Target, the regulatory protein RecX from a Saprospiraceae bacterium (possibly a single domain of it): MIDPKKKQQILRYCAGQDRSHLEVRLKLIQLKIYGADLESVLTELIQQDFLNEERFARSFVRGKFRMKGWGREKIARELARHELSDYIMRRAWQEIDEEEYRTSAQDQATKIAQPFISSRLPAPQIRKKVYDALRRRGFEHDIVWNAVETLEIEE

Starting design, a 74-residue minibinder: DEDEEEEDEEFDEELAAYAAEMPDPQGRVEALIYLIEVRLQAAKQGPRPRSYYIRRLERTLRRLRRARAELEAQ

Structure prediction before any mutation:
Amino acid sequence: MIDPKKKQQILRYCAGQDRSHLEVRLKLIQLKIYGADLESVLTELIQQDFLNEERFARSFVRGKFRMKGWGREKIARELARHELSDYIMRRAWQEIDEEEYRTSAQDQATKIAQPFISSRLPAPQIRKKVYDALRRRGFEHDIVWNAVETLEIEE
Amino acid sequence: DEDEEEEDEEFDEELAAYAAEMPDPQGRVEALIYLIEVRLQAAKQGPRPRSYYIRRLERTLRRLRRARAELEAQ
Repeated sequence: MIDPKKKQQILRYCAGQDRSHLEVRLKLIQLKIYGADLESVLTELIQQDFLNEERFARSFVRGKFRMKGWGREKIARELARHELSDYIMRRAWQEIDEEEYRTSAQDQATKIAQPFISSRLPAPQIRKKVYDALRRRGFEHDIVWNAVETLEIEE
Repeated sequence: DEDEEEEDEEFDEELAAYAAEMPDPQGRVEALIYLIEVRLQAAKQGPRPRSYYIRRLERTLRRLRRARAELEAQ
């Protein structure tokens, strides 16, 4: 029924990286698999645990936070297109320990500030540069404000 | 509000990107139908009525379903 070559392509796609239902559905459509055939392949992938949307979400959140240093707002923006359920997202956020999250923002703030401190930039300017950088990395206002307040900078 | 308008614009850009990756007209139509159906359900379940946006999506969906039917008849 399904072309064995196409079946192998979708299996490799799922095995290489955890995938969302959206990603797998669109890959199947790209392989010209639609309708009942698409649903059958999707069901098989889920039953064989090649496809697990909670695993995708948890892996994405953990990886972006720990490996890329992203804050929750940036992670959420990048996950939005996958249309993950609120239930799955609540479980995915559990991958981020709140104390580790605040510590990561503080550590990143220190690293961002260091060249400006060395250049003797005025403290208000350093704080603004750090604030803006952490906001771009997706950390919330209160987290960024706390990290900036803990910087040791001569006034 | 501005967050919803930005999200809507991002969705339109995602539609175009996914459609461009499809190798043929049927794949493009199938992908667009699926993406719009998911978005439409989310918009209807949201905390505020988005009736203009919902009607726009429904109109687009009708056009795409018609196009799919025409492609299948060939």

The site on RecX comprised the helical residues Leu22, Arg25, Leu26, Ile29, Gln30, Arg77, Glu78 and Arg81, and the loop residues Lys32, Tyr34 and Glu83. The binder met it with its first two helices and the loop between them. All structures and binding outcomes reported here were computed, and none was measured.

## Round 1: Y18Q

Binder Tyr18, in helix 1, lay against target Leu26 and hydrogen-bonded to target Arg81. Replacing it with glutamine tended to improve predicted binding, and Y18Q became the working design.

Gln18 kept the Leu26 contact but lost the hydrogen bond. Elsewhere, binder Glu14 gained a salt bridge with Arg81, while binder Pro23 met target Lys32 and binder Asp24 formed a salt bridge with it. Removing the bulky ring may have let the binder settle into these pairings.

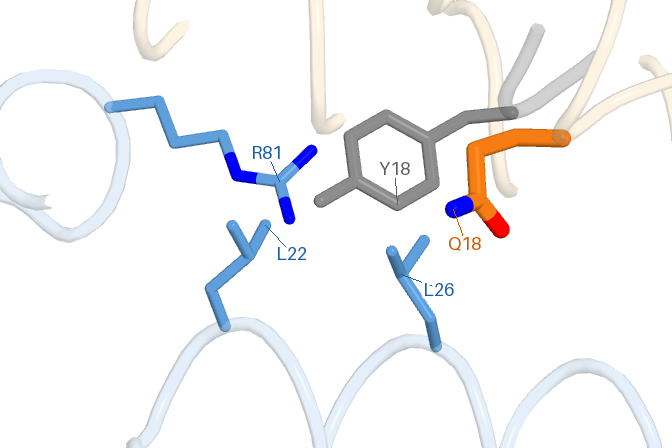
Y18Q with the old side chain in gray, the new one in orange, and target Leu22, Leu26 and Arg81 in blue. Dashes in these pictures mark polar contacts in a single prediction; a bond that most other predictions lack is treated as absent in the text.

## Round 2: E14L

Binder Glu14, in helix 1, rested on target Arg81 and formed a salt bridge with it. According to the model, E14L likely diminished binding.

Leu14 still touched Arg81 but could not pair with its charge. Binder Asp24 also lost its bridge to target Lys32, and binder Glu21 its backbone hydrogen bond to target Gln30. Leucine apparently offered too little in exchange.

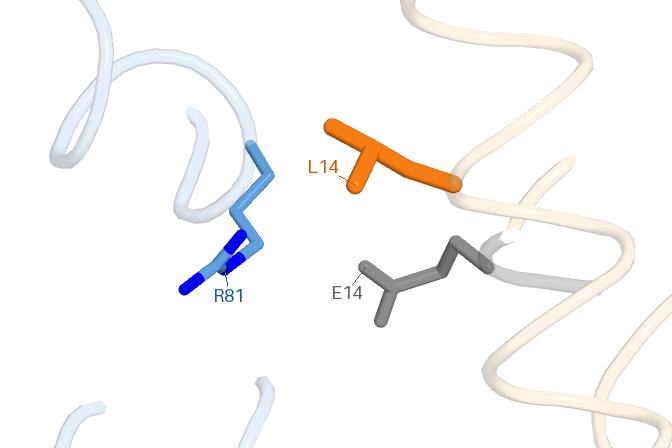
E14L beside target Arg81.

## Round 3: P23K

Binder Pro23, in the loop, contacted target Gln30 and Lys32. When P23K was compared with the working design, its predicted binding was judged far worse.

The model could not place the variant reliably. Proline restricts the backbone and may have held the loop in shape, whereas lysine added flexibility and a positive charge near Lys32.

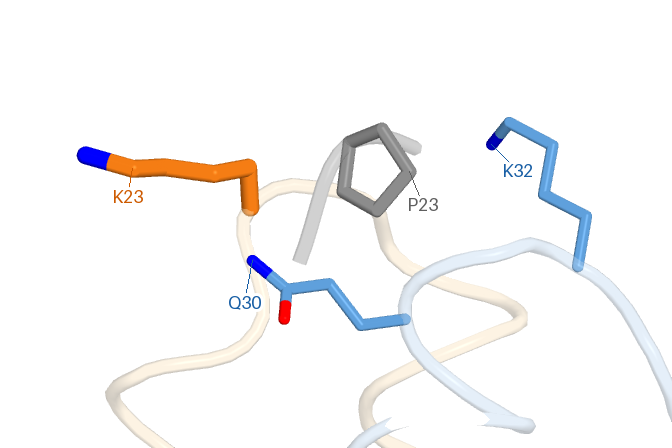
P23K beside target Gln30 and Lys32.

## Round 4: P23Y

The same binder proline, lying against target Gln30 and Lys32, was changed to tyrosine. Following P23Y, the complex was predicted to be much less stable.

No dependable binding geometry emerged. Because tyrosine is neutral, charge repulsion could not explain both results, and the loss of proline's compact, rigid ring was the likelier common cause.

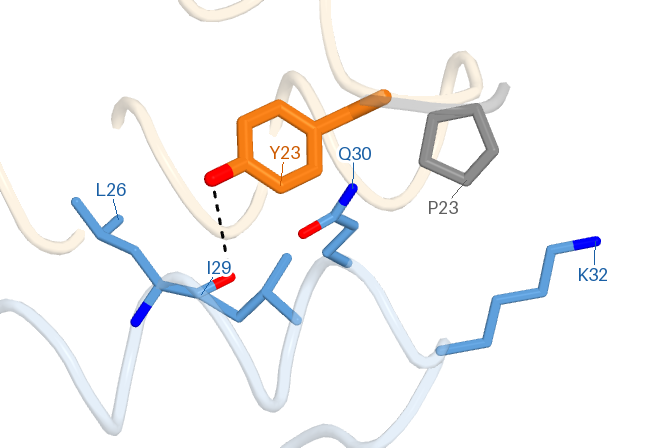
P23Y with target Leu26, Ile29, Gln30 and Lys32.

## Round 5: V38R

Binder Val38, in helix 2, touched target Glu83. Computed binding strength for V38R seemed level with that of the working design, which retained valine.

Arg38 contacted target Leu22 and Glu83, formed a salt bridge with Glu83 and hydrogen-bonded to the backbone of target His82. The cost of desolvating and ordering a long charged side chain may have cancelled these gains.

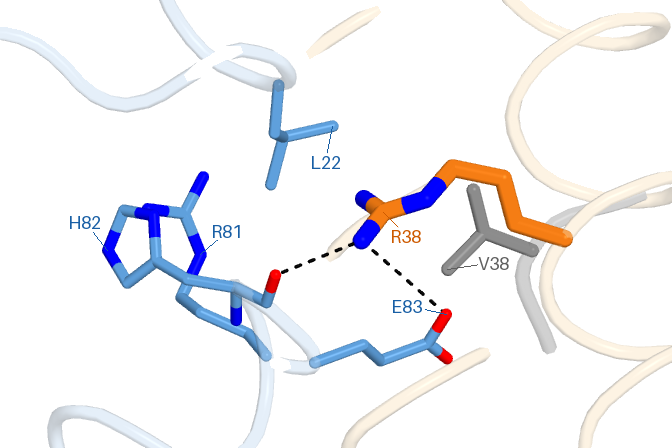
V38R with target Leu22, Arg81, His82 and Glu83.

## Round 6: E14Q

E14Q removed the charge from binder Glu14, the salt-bridge partner of target Arg81, while preserving its size. This mutation tended to worsen predicted binding.

Gln14 only grazed Arg81. Binder Pro23 and Asp24 lost their contacts with target Lys32, and binder Glu21 its backbone bond to target Gln30. Like leucine, glutamine seemed to give up the bridge without supplying a replacement.

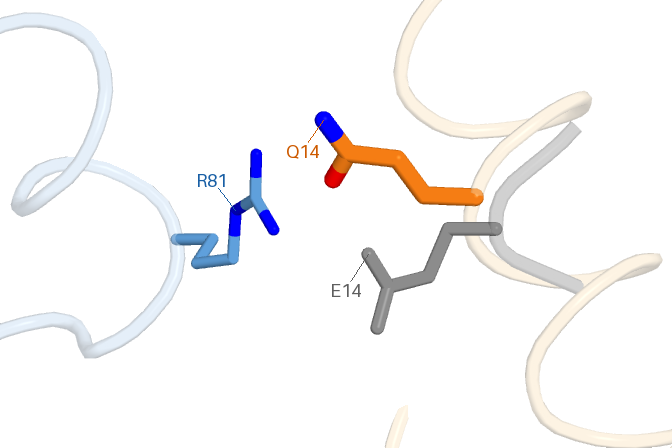
E14Q beside target Arg81.

## Round 7: A31K

Binder Ala31, in helix 2, made only faint contact with target Leu26 and Ile29. The model indicated that A31K likely diminished binding severely.

The variant had no well-defined position on the target. Alanine's light contact may have reflected a tight space, where a long, charged side chain would fit poorly between hydrophobic neighbors.

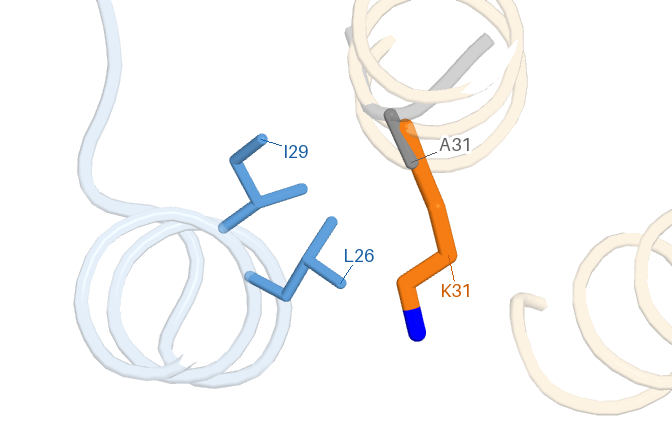
A31K beside target Leu26 and Ile29.

## Round 8: A31Q

Binder Ala31, just within reach of target Leu26 and Ile29, was next changed to glutamine. Against the working design, the modelled binding of A31Q was judged far worse.

The arrangement of the complex was again uncertain. Since glutamine is uncharged, the result pointed to size or polarity as the difficulty.

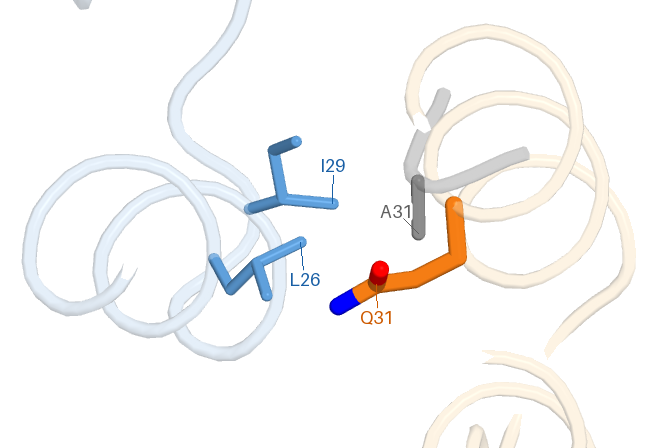
A31Q laid onto the earlier design's pose, with target Leu26 and Ile29.

## Round 9: E30L

Binder Glu30, in helix 2, lay against target Ile29 and Tyr34. Following E30L, the computed complex was far less stable.

The model found no convincing placement. Leucine might have seemed suited to these nonpolar surfaces, and the earlier contacts did not explain the loss. Glutamate's shape or charge may have mattered.

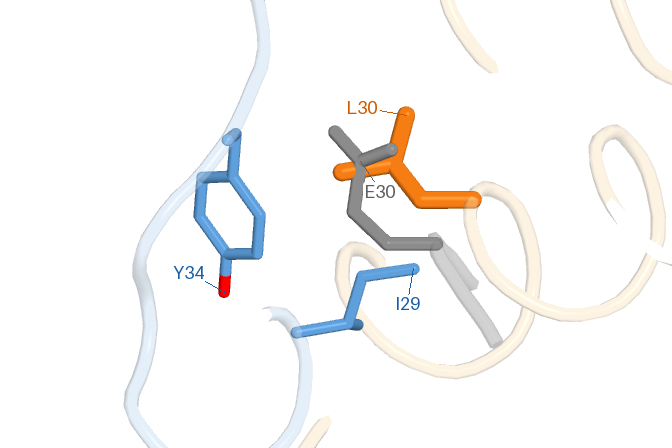
E30L beside target Ile29 and Tyr34.

## Round 10: G27M

Binder Gly27, early in helix 2, brushed target Ile29 and Tyr34. Predicted binding strength for G27M seemed far lower than for the working design.

No reliable complex was obtained. Glycine probably allowed the helix to approach the target closely, leaving no room for a methionine side chain.

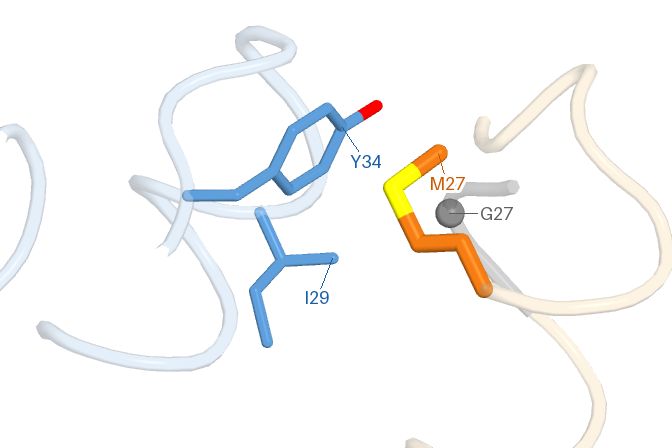
G27M beside target Ile29 and Tyr34.

## Round 11: E30R

E30R reversed the charge of binder Glu30, which rested on target Ile29 and Tyr34. The mutation tended to worsen predicted binding sharply.

This variant could not be positioned with confidence either. Both replacements removed a negative charge from the vicinity of target Lys32, which might have contributed, although Glu30 had shown no salt bridge.

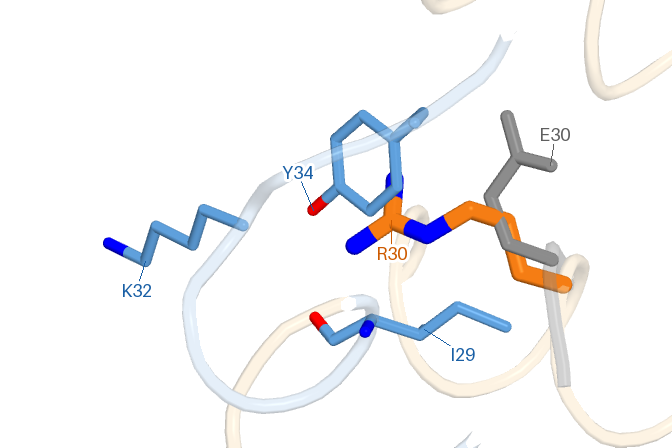
E30R laid onto the earlier design's pose, with target Ile29, Lys32 and Tyr34.

## Round 12: A31Y

A31Y put an aromatic ring in place of binder Ala31, which lightly touched target Leu26 and Ile29. By the model's account, it likely diminished binding greatly.

The binder's placement was unresolved. A ring can pack well against aliphatic residues, but it presumably needed more space than this position offered.

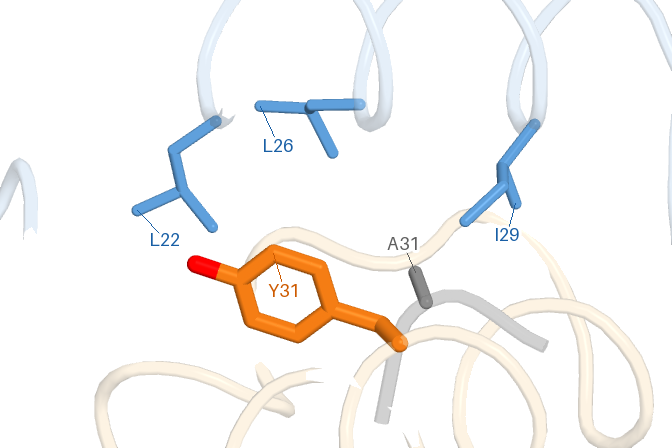
A31Y with target Leu22, Leu26 and Ile29.

## Round 13: E14F

Binder Glu14, still bridged to target Arg81, was changed to phenylalanine. The predicted binding of E14F was judged better, and this variant became the working design.

Phe14 contacted both Arg81 and target Leu22, and binder Leu35 also gained a contact with Leu22. An aromatic face can lie along an arginine side chain while covering nearby hydrophobic surface. Neither leucine nor glutamine had reached Leu22, which may explain why only phenylalanine more than repaid the lost bridge.

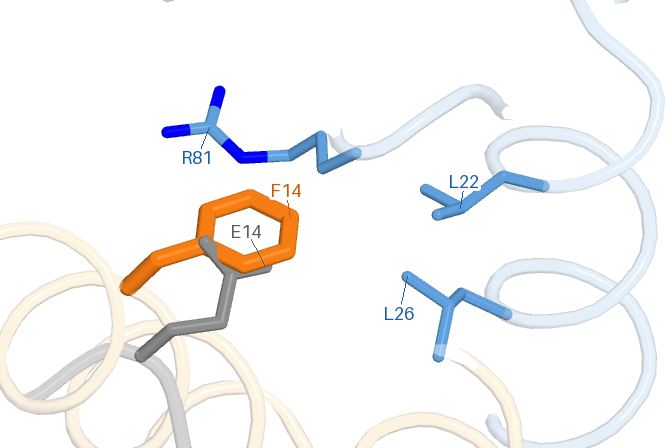
E14F with target Leu22, Leu26 and Arg81.

## Round 14: Y34F

Binder Tyr34, in helix 2, lay across target Leu22, Arg25 and Leu26. Following Y34F, the modelled complex was about equally stable, and tyrosine was retained.

Phe34 made the same contacts, suggesting that the ring did the work and the hydroxyl added little.

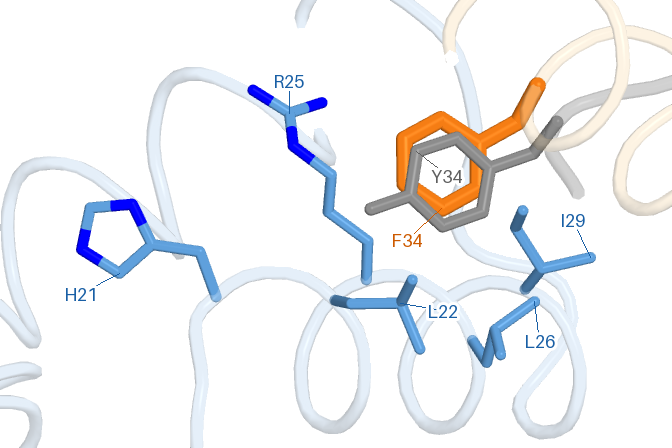
Y34F with target His21, Leu22, Arg25, Leu26 and Ile29.

## Round 15: E6D

Binder Glu6, in helix 1, had no persistent contact with the target. Expected binding strength for E6D seemed level with that of the working design, so the mutation was not kept.

Asp6 was similarly unengaged. Shortening an acidic side chain outside the interface probably changed little.

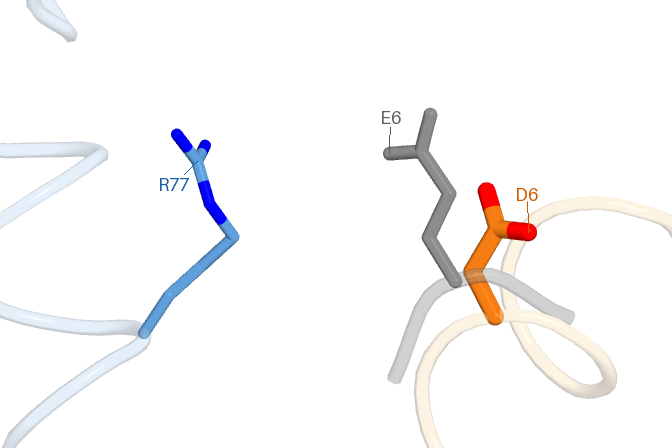
E6D with target Arg77.

## Round 16: A17E

Binder Ala17, also in helix 1, made no lasting contact with the target. A17E tended to leave predicted binding alone and was not carried forward.

Glu17 found no partner either, and its charge presumably remained in solvent.

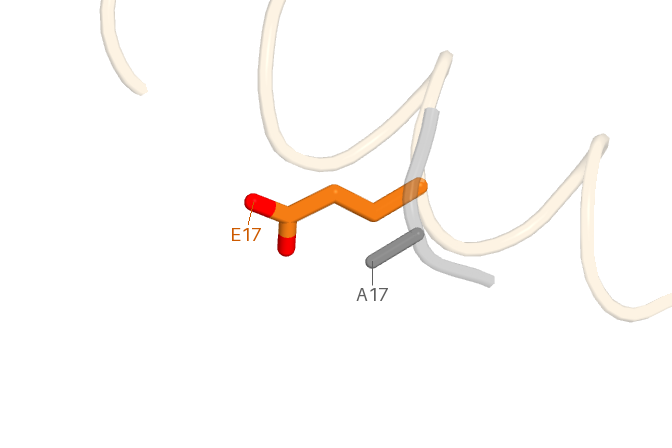
A17E, with no target residue close enough to be drawn.

## Round 17: A31I

A31I placed a branched hydrophobic residue at binder Ala31, on the fringe of target Leu26 and Ile29. According to the model, it likely diminished binding drastically.

No trustworthy arrangement was found. Charged, polar, aromatic and aliphatic replacements had now all fared alike, making their greater size the simplest shared explanation.

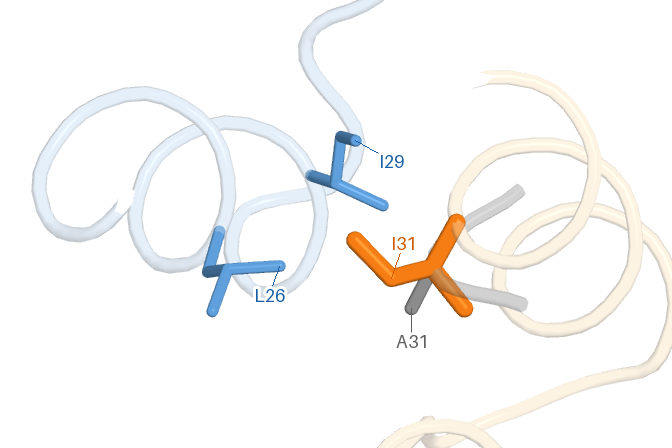
A31I beside target Leu26 and Ile29.

## Round 18: Q26Y

Binder Gln26, at the start of helix 2, contacted target Tyr34. The computed binding of Q26Y was judged roughly equivalent to that of the working design, which kept glutamine.

Tyr26 preserved that contact, but binder Asp24 lost its salt bridge with target Lys32. Any benefit from pairing aromatic rings may have been offset by this loss.

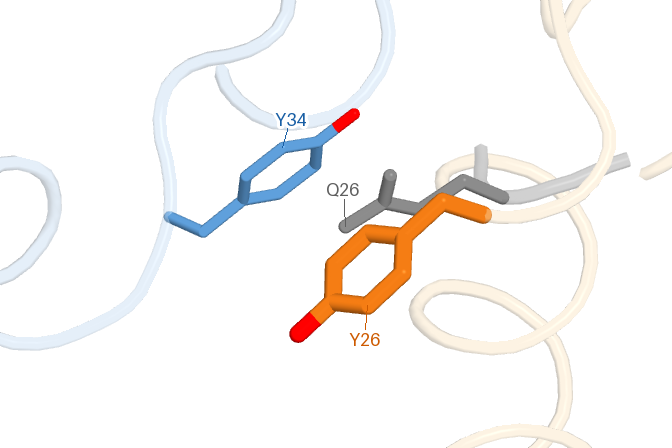
Q26Y beside target Tyr34.

## Round 19: E21K

Binder Glu21, at the end of helix 1, hydrogen-bonded to target Gln30 through the backbone. Following E21K, the complex was predicted to be more stable, and the mutation was kept.

Lys21 made the same bond and nothing new, so the contacts did not explain the gain. Lysine may have eased repulsion within the very acidic first helix or suited the helix's C-terminal end.

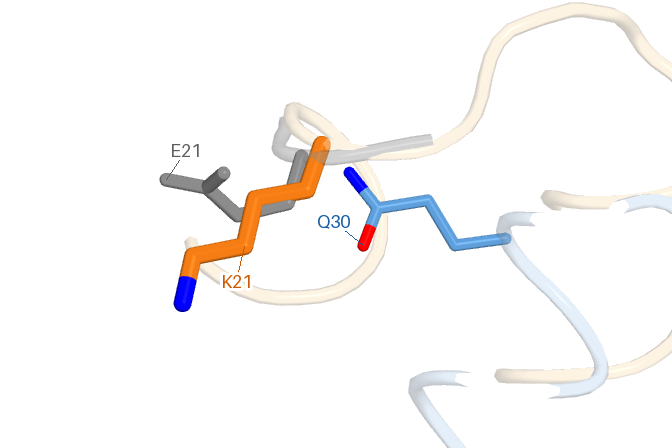
E21K beside target Gln30.

## The final design

The best design overall combined Y18Q, E14F and E21K. Its predicted binding was far better than that of the starting design, and its interface was modelled with confidence.

Final sequence: DEDEEEEDEEFDEFLAAQAAKMPDPQGRVEALIYLIEVRLQAAKQGPRPRSYYIRRLERTLRRLRRARAELEAQ

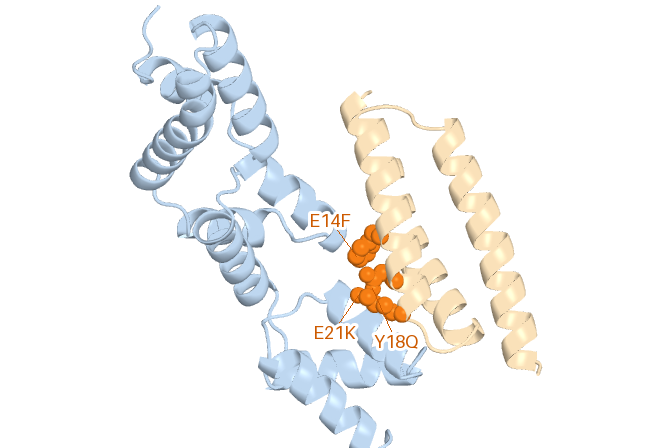
The whole final complex, with the target in pale blue, the binder in pale orange and the side chains that differ from the start as orange spheres.

## What the predictions favored

The predictions favored a binder that covered target Leu22, Leu26 and Ile29 closely. Binder Phe14 spanned target Leu22 and Arg81, Gln18 and Leu35 met Leu26, and an aromatic ring at binder position 34, either tyrosine or phenylalanine, covered Leu22, Arg25 and Leu26. At position 14, phenylalanine was preferred to glutamate, and both to leucine or glutamine. At position 18, glutamine was preferred to tyrosine.

Around target Ile29, Gln30, Lys32 and Tyr34, the modelled interface relied on binder Met22, a rigid Pro23, Glu30 and the very small Gly27 and Ala31. Binder Asp24 paired with Lys32, and lysine was favored over glutamate at position 21. Binder positions 6, 17, 26 and 38 tolerated the substitutions tried, and extra polar contacts at 38 brought no predicted gain.

The changes to avoid were enlarging binder Gly27 or Ala31, replacing Pro23 or Glu30, and removing the charge at position 14 without adding compensating packing. Binder Glu10 remained near the like-charged target Glu78, a possible repulsion that no round tested.